# Fitting a minibinder to a bacterial YbhB/YbcL protein

The target is a bacterial Raf kinase inhibitor-like protein of the YbhB/YbcL family.

Target sequence: MPAPFKFTTTPFADGDSMHRDFTCEGSNVSPALEWNGVPDGTKSQTLILEDPDAPRRTFTHWVLFNVPGDTTRLPRGLDVKTAFPKSDPAPREGRNDFGNVGYGGPCPPPGDGPHRYIFRLFAVDTTLELDEGVSNDAVMQAMDGHILAEAERTGTYER

Its binding site consists mostly of loops and mixes charged, polar and hydrophobic side chains with accessible backbone. A 65-residue minibinder meets it with its second and third helices.

Starting binder: VDPFDPDLPAFRRVRAEMLRYAAERPGMSDDDLMAVMNRLVRGLVGDDERLFAFYFETLYKAVFG

The two are predicted to dock like this:
């Protein structure tokens, strides 16, 4: 039986607190992630980190796309060029809602209570012809009709 | 003094400027407002990414919360 598409190893249990190293209170680096069950036919994978508890709209913390279809793990503090030196197309990072390219860790306002930070992983049946620095909406639109499966893992953080 | 202080005088000036800017431009998109916020917070903190994240999210809450 093929394994389900799901996160297997993260440095926090689903629904539990994220370590401060992944946030503005520490090193502000992406956590190591592992998963399994990538469906047959997957050509690329997309990872998006979102905070649905931010005011006004869901706040995008990380957009990573064109991860190779055979990838099942990402290192802590991902540097795309170091981790995927020979990939074609190479993985790229989009613009987060801080206005920067790449990972921007949790930094919820003090006293706002815990926010959820949801890692959404998509198995995609094509590669995305998008530039570095594109928005979450542009990536989601490019994936529309191409998503084979989705996995998620939630961390929480409060200051 | 703690540089992660929402009452820091320099940040209070940035906050007031951004709130007035947004109030004067009710038709401006959220994305365009956030680009202005990015520029203002970057001007305040320079390359300090931890302070950037703190002041950006604090300003975001002031504008949109």

All structures and binding effects here come from computational prediction, not from experiments. Each step makes substitutions in the template, the best design so far, and is compared with it.

## 1. What does F52Y+A53R do to the starting design?

The modelled interaction gets much weaker. Both original residues, in helix 3, rest against target F98, and A53 also touches target C107. The variant has no reliable pose. Added polarity may suit this hydrophobic patch poorly, but neither substitution can be singled out.

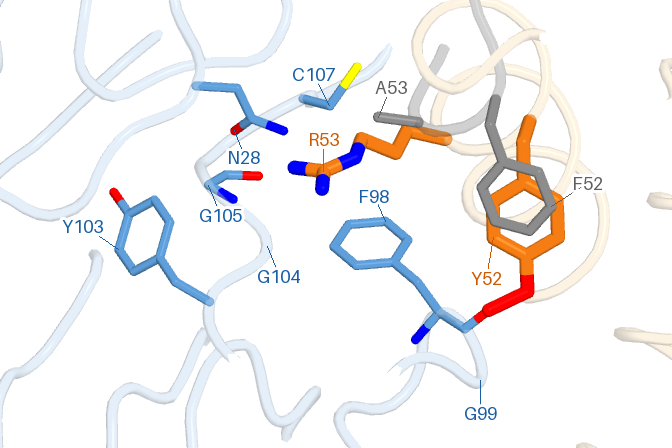
F52Y+A53R near target F98 and C107, with old side chains gray, new ones orange and target residues blue. Throughout, dashed lines are the polar contacts of just the one model drawn; the description keeps to bonds found in a majority of the models.

## 2. How does E49R+A53K fare?

Predicted binding drops sharply, and no convincing pose emerges. Binder E49, also in helix 3, only grazes target N28 and N100. As in step 1, position 53 acquires a positive charge, which would plausibly be costly to bury beside target F98.

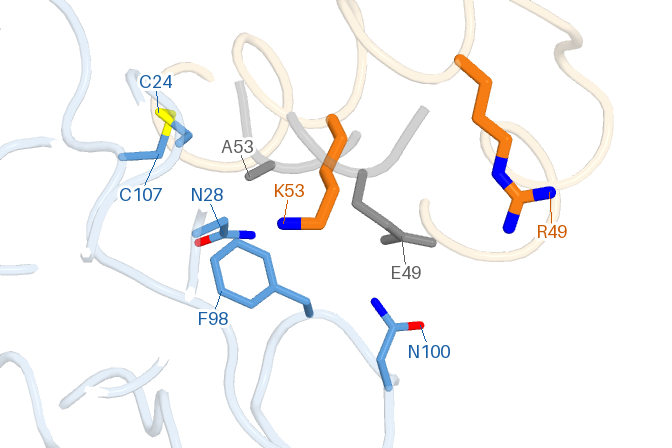
E49R+A53K laid onto the template's pose, near target N28, F98, N100 and C107.

## 3. What follows from N38R+E57N?

The modelled interaction weakens. In helix 2, R38 keeps the asparagine's hydrogen bond to the target's F98 backbone and trades one with N100 for one with the D97 backbone. In helix 3, N57 reproduces the glutamate's contacts. Binder M34, R50 and F56 lose some packing while D30 gains some, leaving the cause unclear.

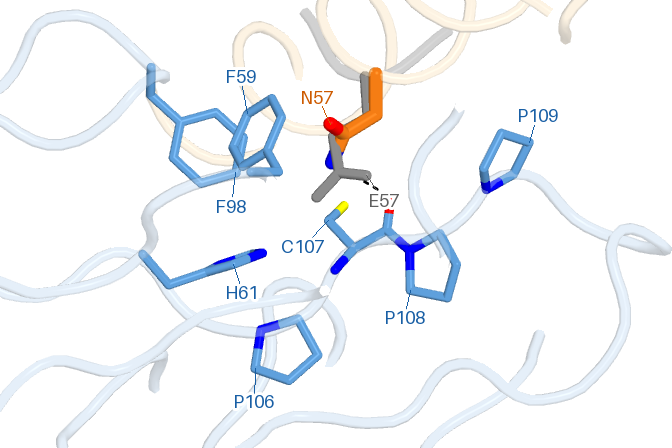
E57N among target F59, F98 and C107.

## 4. What about E57L alone?

The modelled interaction gets stronger, and this becomes the template. Leucine gives up the glutamate's hydrogen bond to the target's C107 backbone, but still packs against F98 and C107 and now reaches F59. Nonpolar contact with these aromatic rings appears to be worth more than that bond.

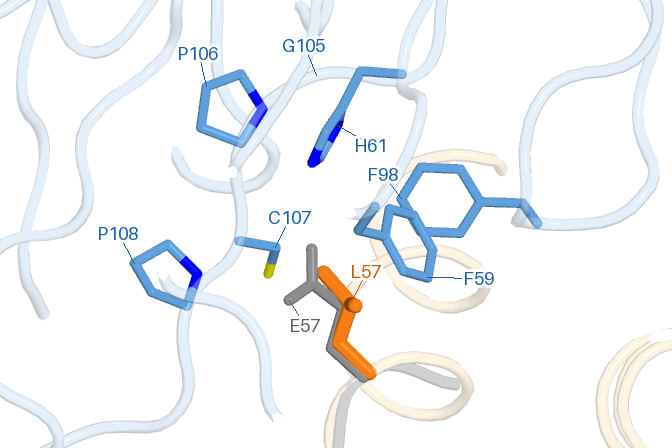
E57L beside target F59, F98 and C107.

## 5. Where does E49K+F56L lead?

It leads to a much weaker modelled interaction, with no trustworthy pose. Binder E49 has little contact to lose, whereas F56, in helix 3, lies against target F59, D97 and F98. Leucine may fill that space less well, though the charge reversal could also matter.

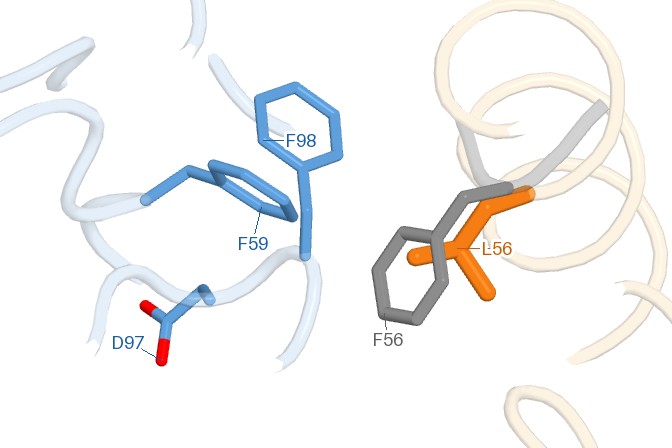
F56L near target F59, D97 and F98.

## 6. What is the effect of V14I+L57N?

Computed binding weakens greatly. Position 14, in helix 1, makes no lasting target contact with either residue. Binder N57 restores the hydrogen bond to the target's C107 backbone but loses touch with F59 and F98. This fits step 4, although V14I could affect the binder's fold.

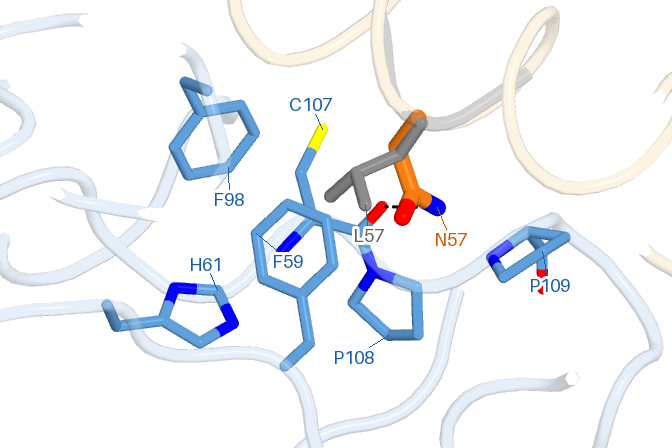
L57N with target F59, F98 and C107.

## 7. How does N38R+K61Y compare?

The modelled interaction strengthens, and both substitutions enter the template. Binder R38 again bonds to the backbone of target D97 and F98. In helix 3, Y61 gives up the lysine's salt bridge with target D112, but packs against P55 and H115 as well as P109 and hydrogen-bonds to H115. Flat aromatic rings often sit well against prolines. Meanwhile, binder E49 replaces R42 in bonding to target N100.

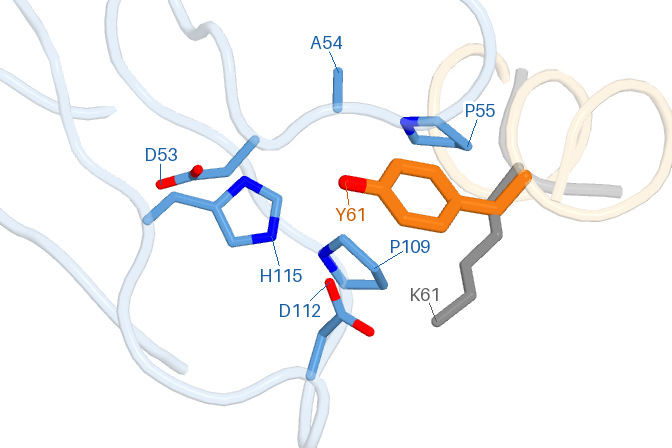
K61Y among target P55, P109, D112 and H115.

## 8. What happens with A53I+F64M?

A far weaker modelled interaction results. Binder I53 adds target C24 and G104 to the alanine's neighbours, and M64, near the end of helix 3, lies against target R56 as the phenylalanine does. These contacts do not explain the loss. Branched isoleucine may fit awkwardly, or the arginine may prefer an aromatic partner.

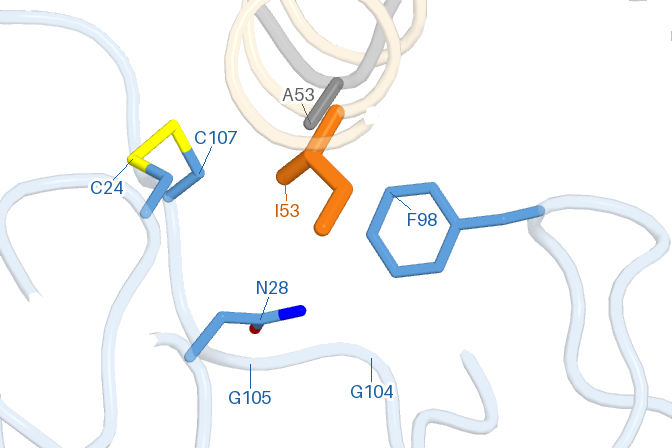
A53I beside target C24, F98, G104 and C107.

## 9. What comes of Y61I+F64D?

Predicted binding falls steeply, and the pose becomes uncertain. The binder loses the ring lying against target P55 and P109 and the one against R56. Aspartate could in principle pair with that arginine, but any such benefit does not rescue this variant.

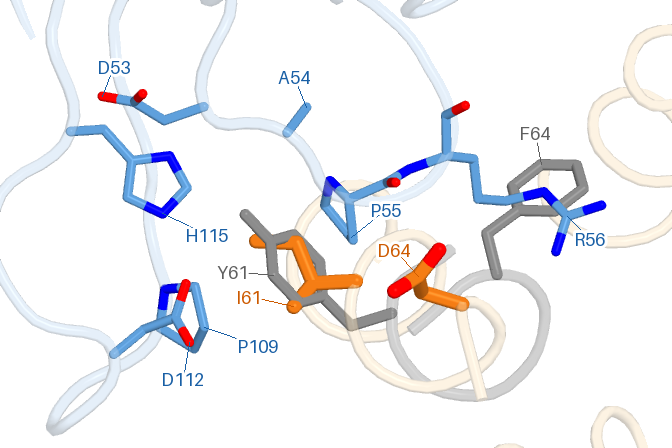
Y61I+F64D near target P55, R56, P109 and H115.

## 10. How does the template respond to R42A+R50Q?

Its modelled interaction gets much weaker. In helix 2, R42 only brushes target N100, and alanine makes no stable contact. In helix 3, Q50 removes a positive charge near target R20 and bonds to the G26 backbone. That looks helpful, so the reason is unclear, though binder E49 does lose its bond to target N100.

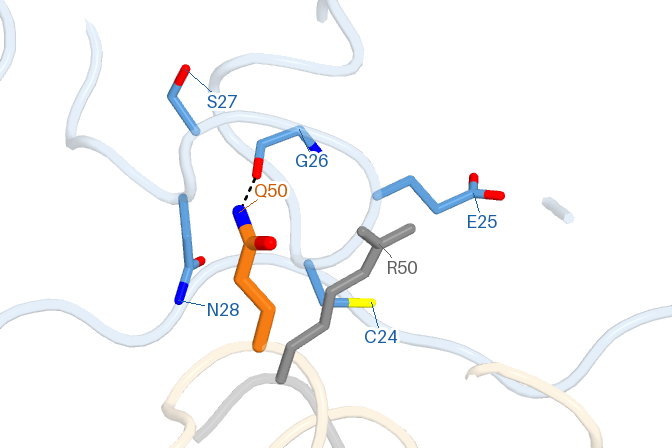
R50Q near target C24, E25 and G26.

## 11. What does Y60H+Y61F bring?

It brings much weaker computed binding and no dependable pose. Binder Y60, in helix 3, packs against target P55 and F59 and bonds to the P55 backbone, which the shorter histidine may not reach. F61 lacks the hydroxyl available for bonding to target H115. Either loss could contribute.

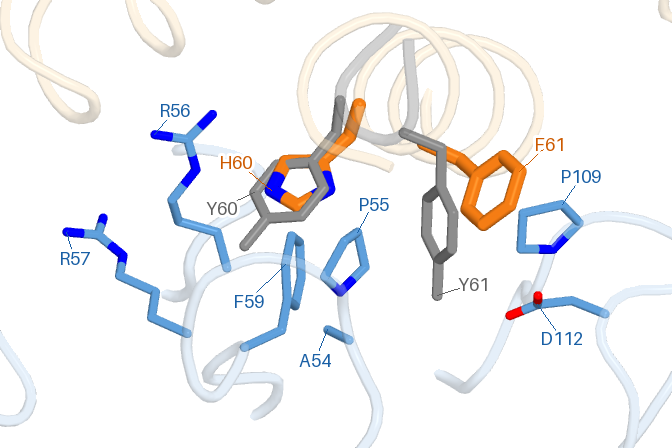
Y60H+Y61F around target P55, F59 and P109.

## 12. What does F56Y change?

The modelled interaction weakens considerably. Tyrosine keeps the packing against target F59 and F98 and gains a hydrogen bond to the D97 backbone, while binder E49 loses its bond to target N100. Accommodating the hydroxyl may cost more than its new bond repays.

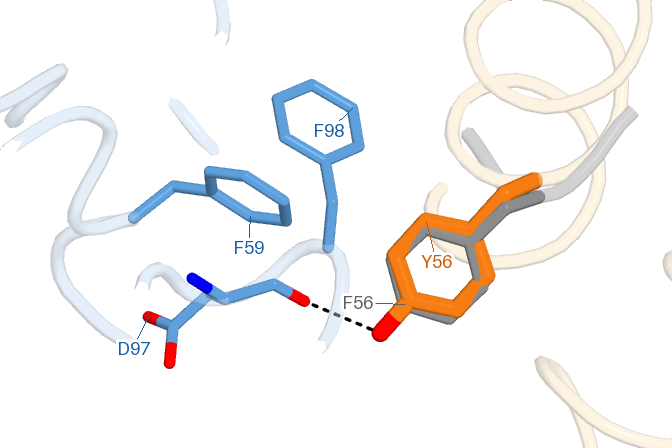
F56Y beside target F59, D97 and F98.

## 13. How does E49H turn out?

Expected binding becomes far weaker. The template's glutamate hydrogen-bonds to target N100, whereas histidine finds no consistent partner. With no other substitution involved, this suggests that the bond, or the negative charge, is valuable.

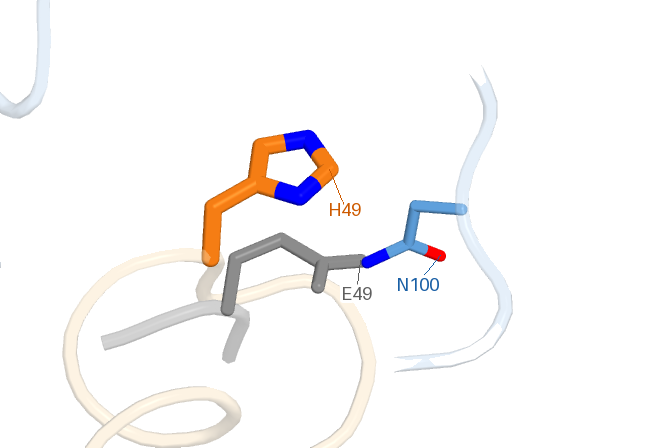
E49H near target N100.

## 14. What about D31Y+R38K?

The modelled interaction is much weaker. Of these helix 2 residues, Y31 replaces a salt bridge to target R57 with packing and a hydrogen bond. K38 still touches target F98 but loses the backbone bonds to D97 and F98, which arginine's broader guanidinium group is better shaped to make. Either may be responsible.

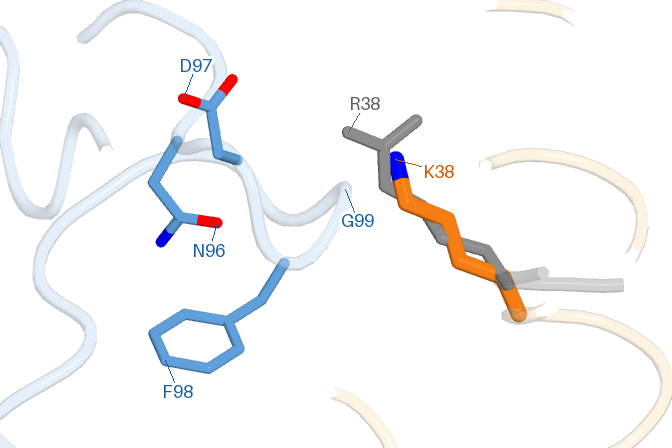
R38K beside target D97, F98 and G99.

## 15. What does the reversion Y61K do?

The modelled interaction gets weaker. Lysine regains the salt bridge with target D112 but leaves P55 and H115, and binder E49 loses its bond to target N100. This isolates part of step 7: with R38 present, the predictions prefer tyrosine at 61.

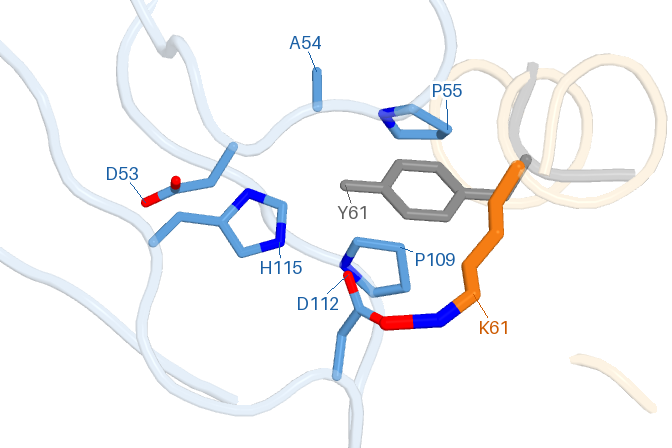
Y61K among target P55, P109, D112 and H115.

## 16. How does A53M+L57M perform?

The modelled interaction grows stronger, and both substitutions are kept. Binder M53 extends beyond target F98 and C107 to C24, N28, G104 and G105, while M57 keeps the leucine's partners. Flexible, uncharged methionine may fit where isoleucine, lysine and arginine struggle, though none is tested alone. Binder Y61 loses contact with target H115, which therefore seems dispensable.

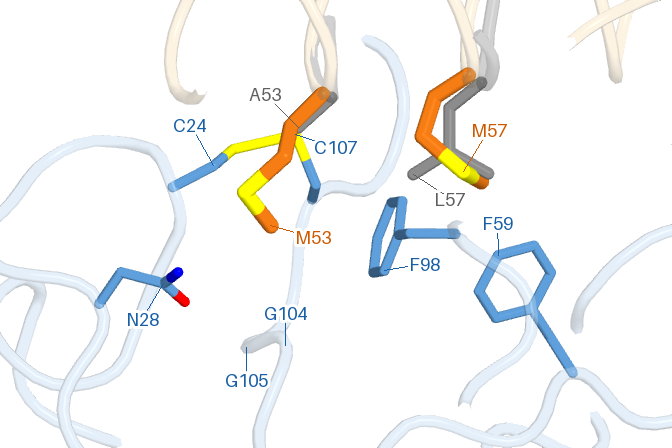
A53M+L57M against target C24, N28, F59, F98 and C107.

## What this target asks of a binder

The best design comes from step 16 and carries N38R+A53M+E57M+K61Y relative to the start. Its modelled interaction is far stronger, and its interface is predicted with confidence.

Final binder: VDPFDPDLPAFRRVRAEMLRYAAERPGMSDDDLMAVMRRLVRGLVGDDERLFMFYFMTLYYAVFG

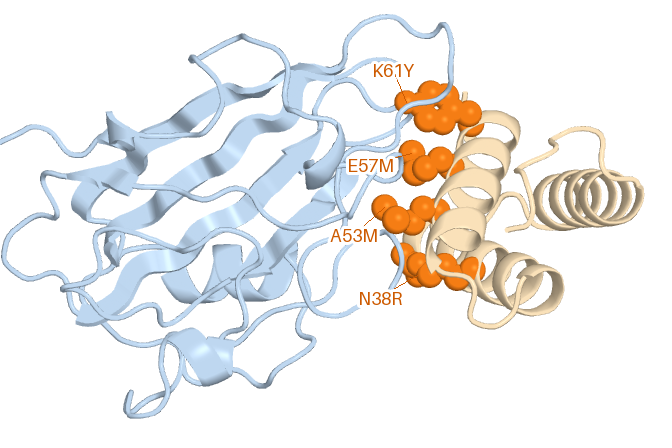
The final complex, with the target pale blue, the binder pale orange and side chains that differ from the start as orange spheres.

The predictions favor a nonpolar helix 3 face against target F59, F98 and C107: phenylalanine at binder 52 and 56, with methionine at 53 and 57. Leucine also serves at 57. Further along, they favor aromatic rings, with binder Y60 and Y61 against target P55 and F64 against target R56.

Around this core, the favored design places binder D30 and D31 opposite target R56 and R57, binder R38 at the target's D97 and F98 backbone, and binder E49 beside target N100. Of these, only E49 is tested alone.

The predictions argue against tyrosine at binder 56, histidine at 49, and glutamate or asparagine at 57. Evidence from paired substitutions also discourages positive charge at 53 and removing the rings at 56 or 64. In these models, an extra hydrogen bond or salt bridge is often worth less than well-fitted nonpolar packing.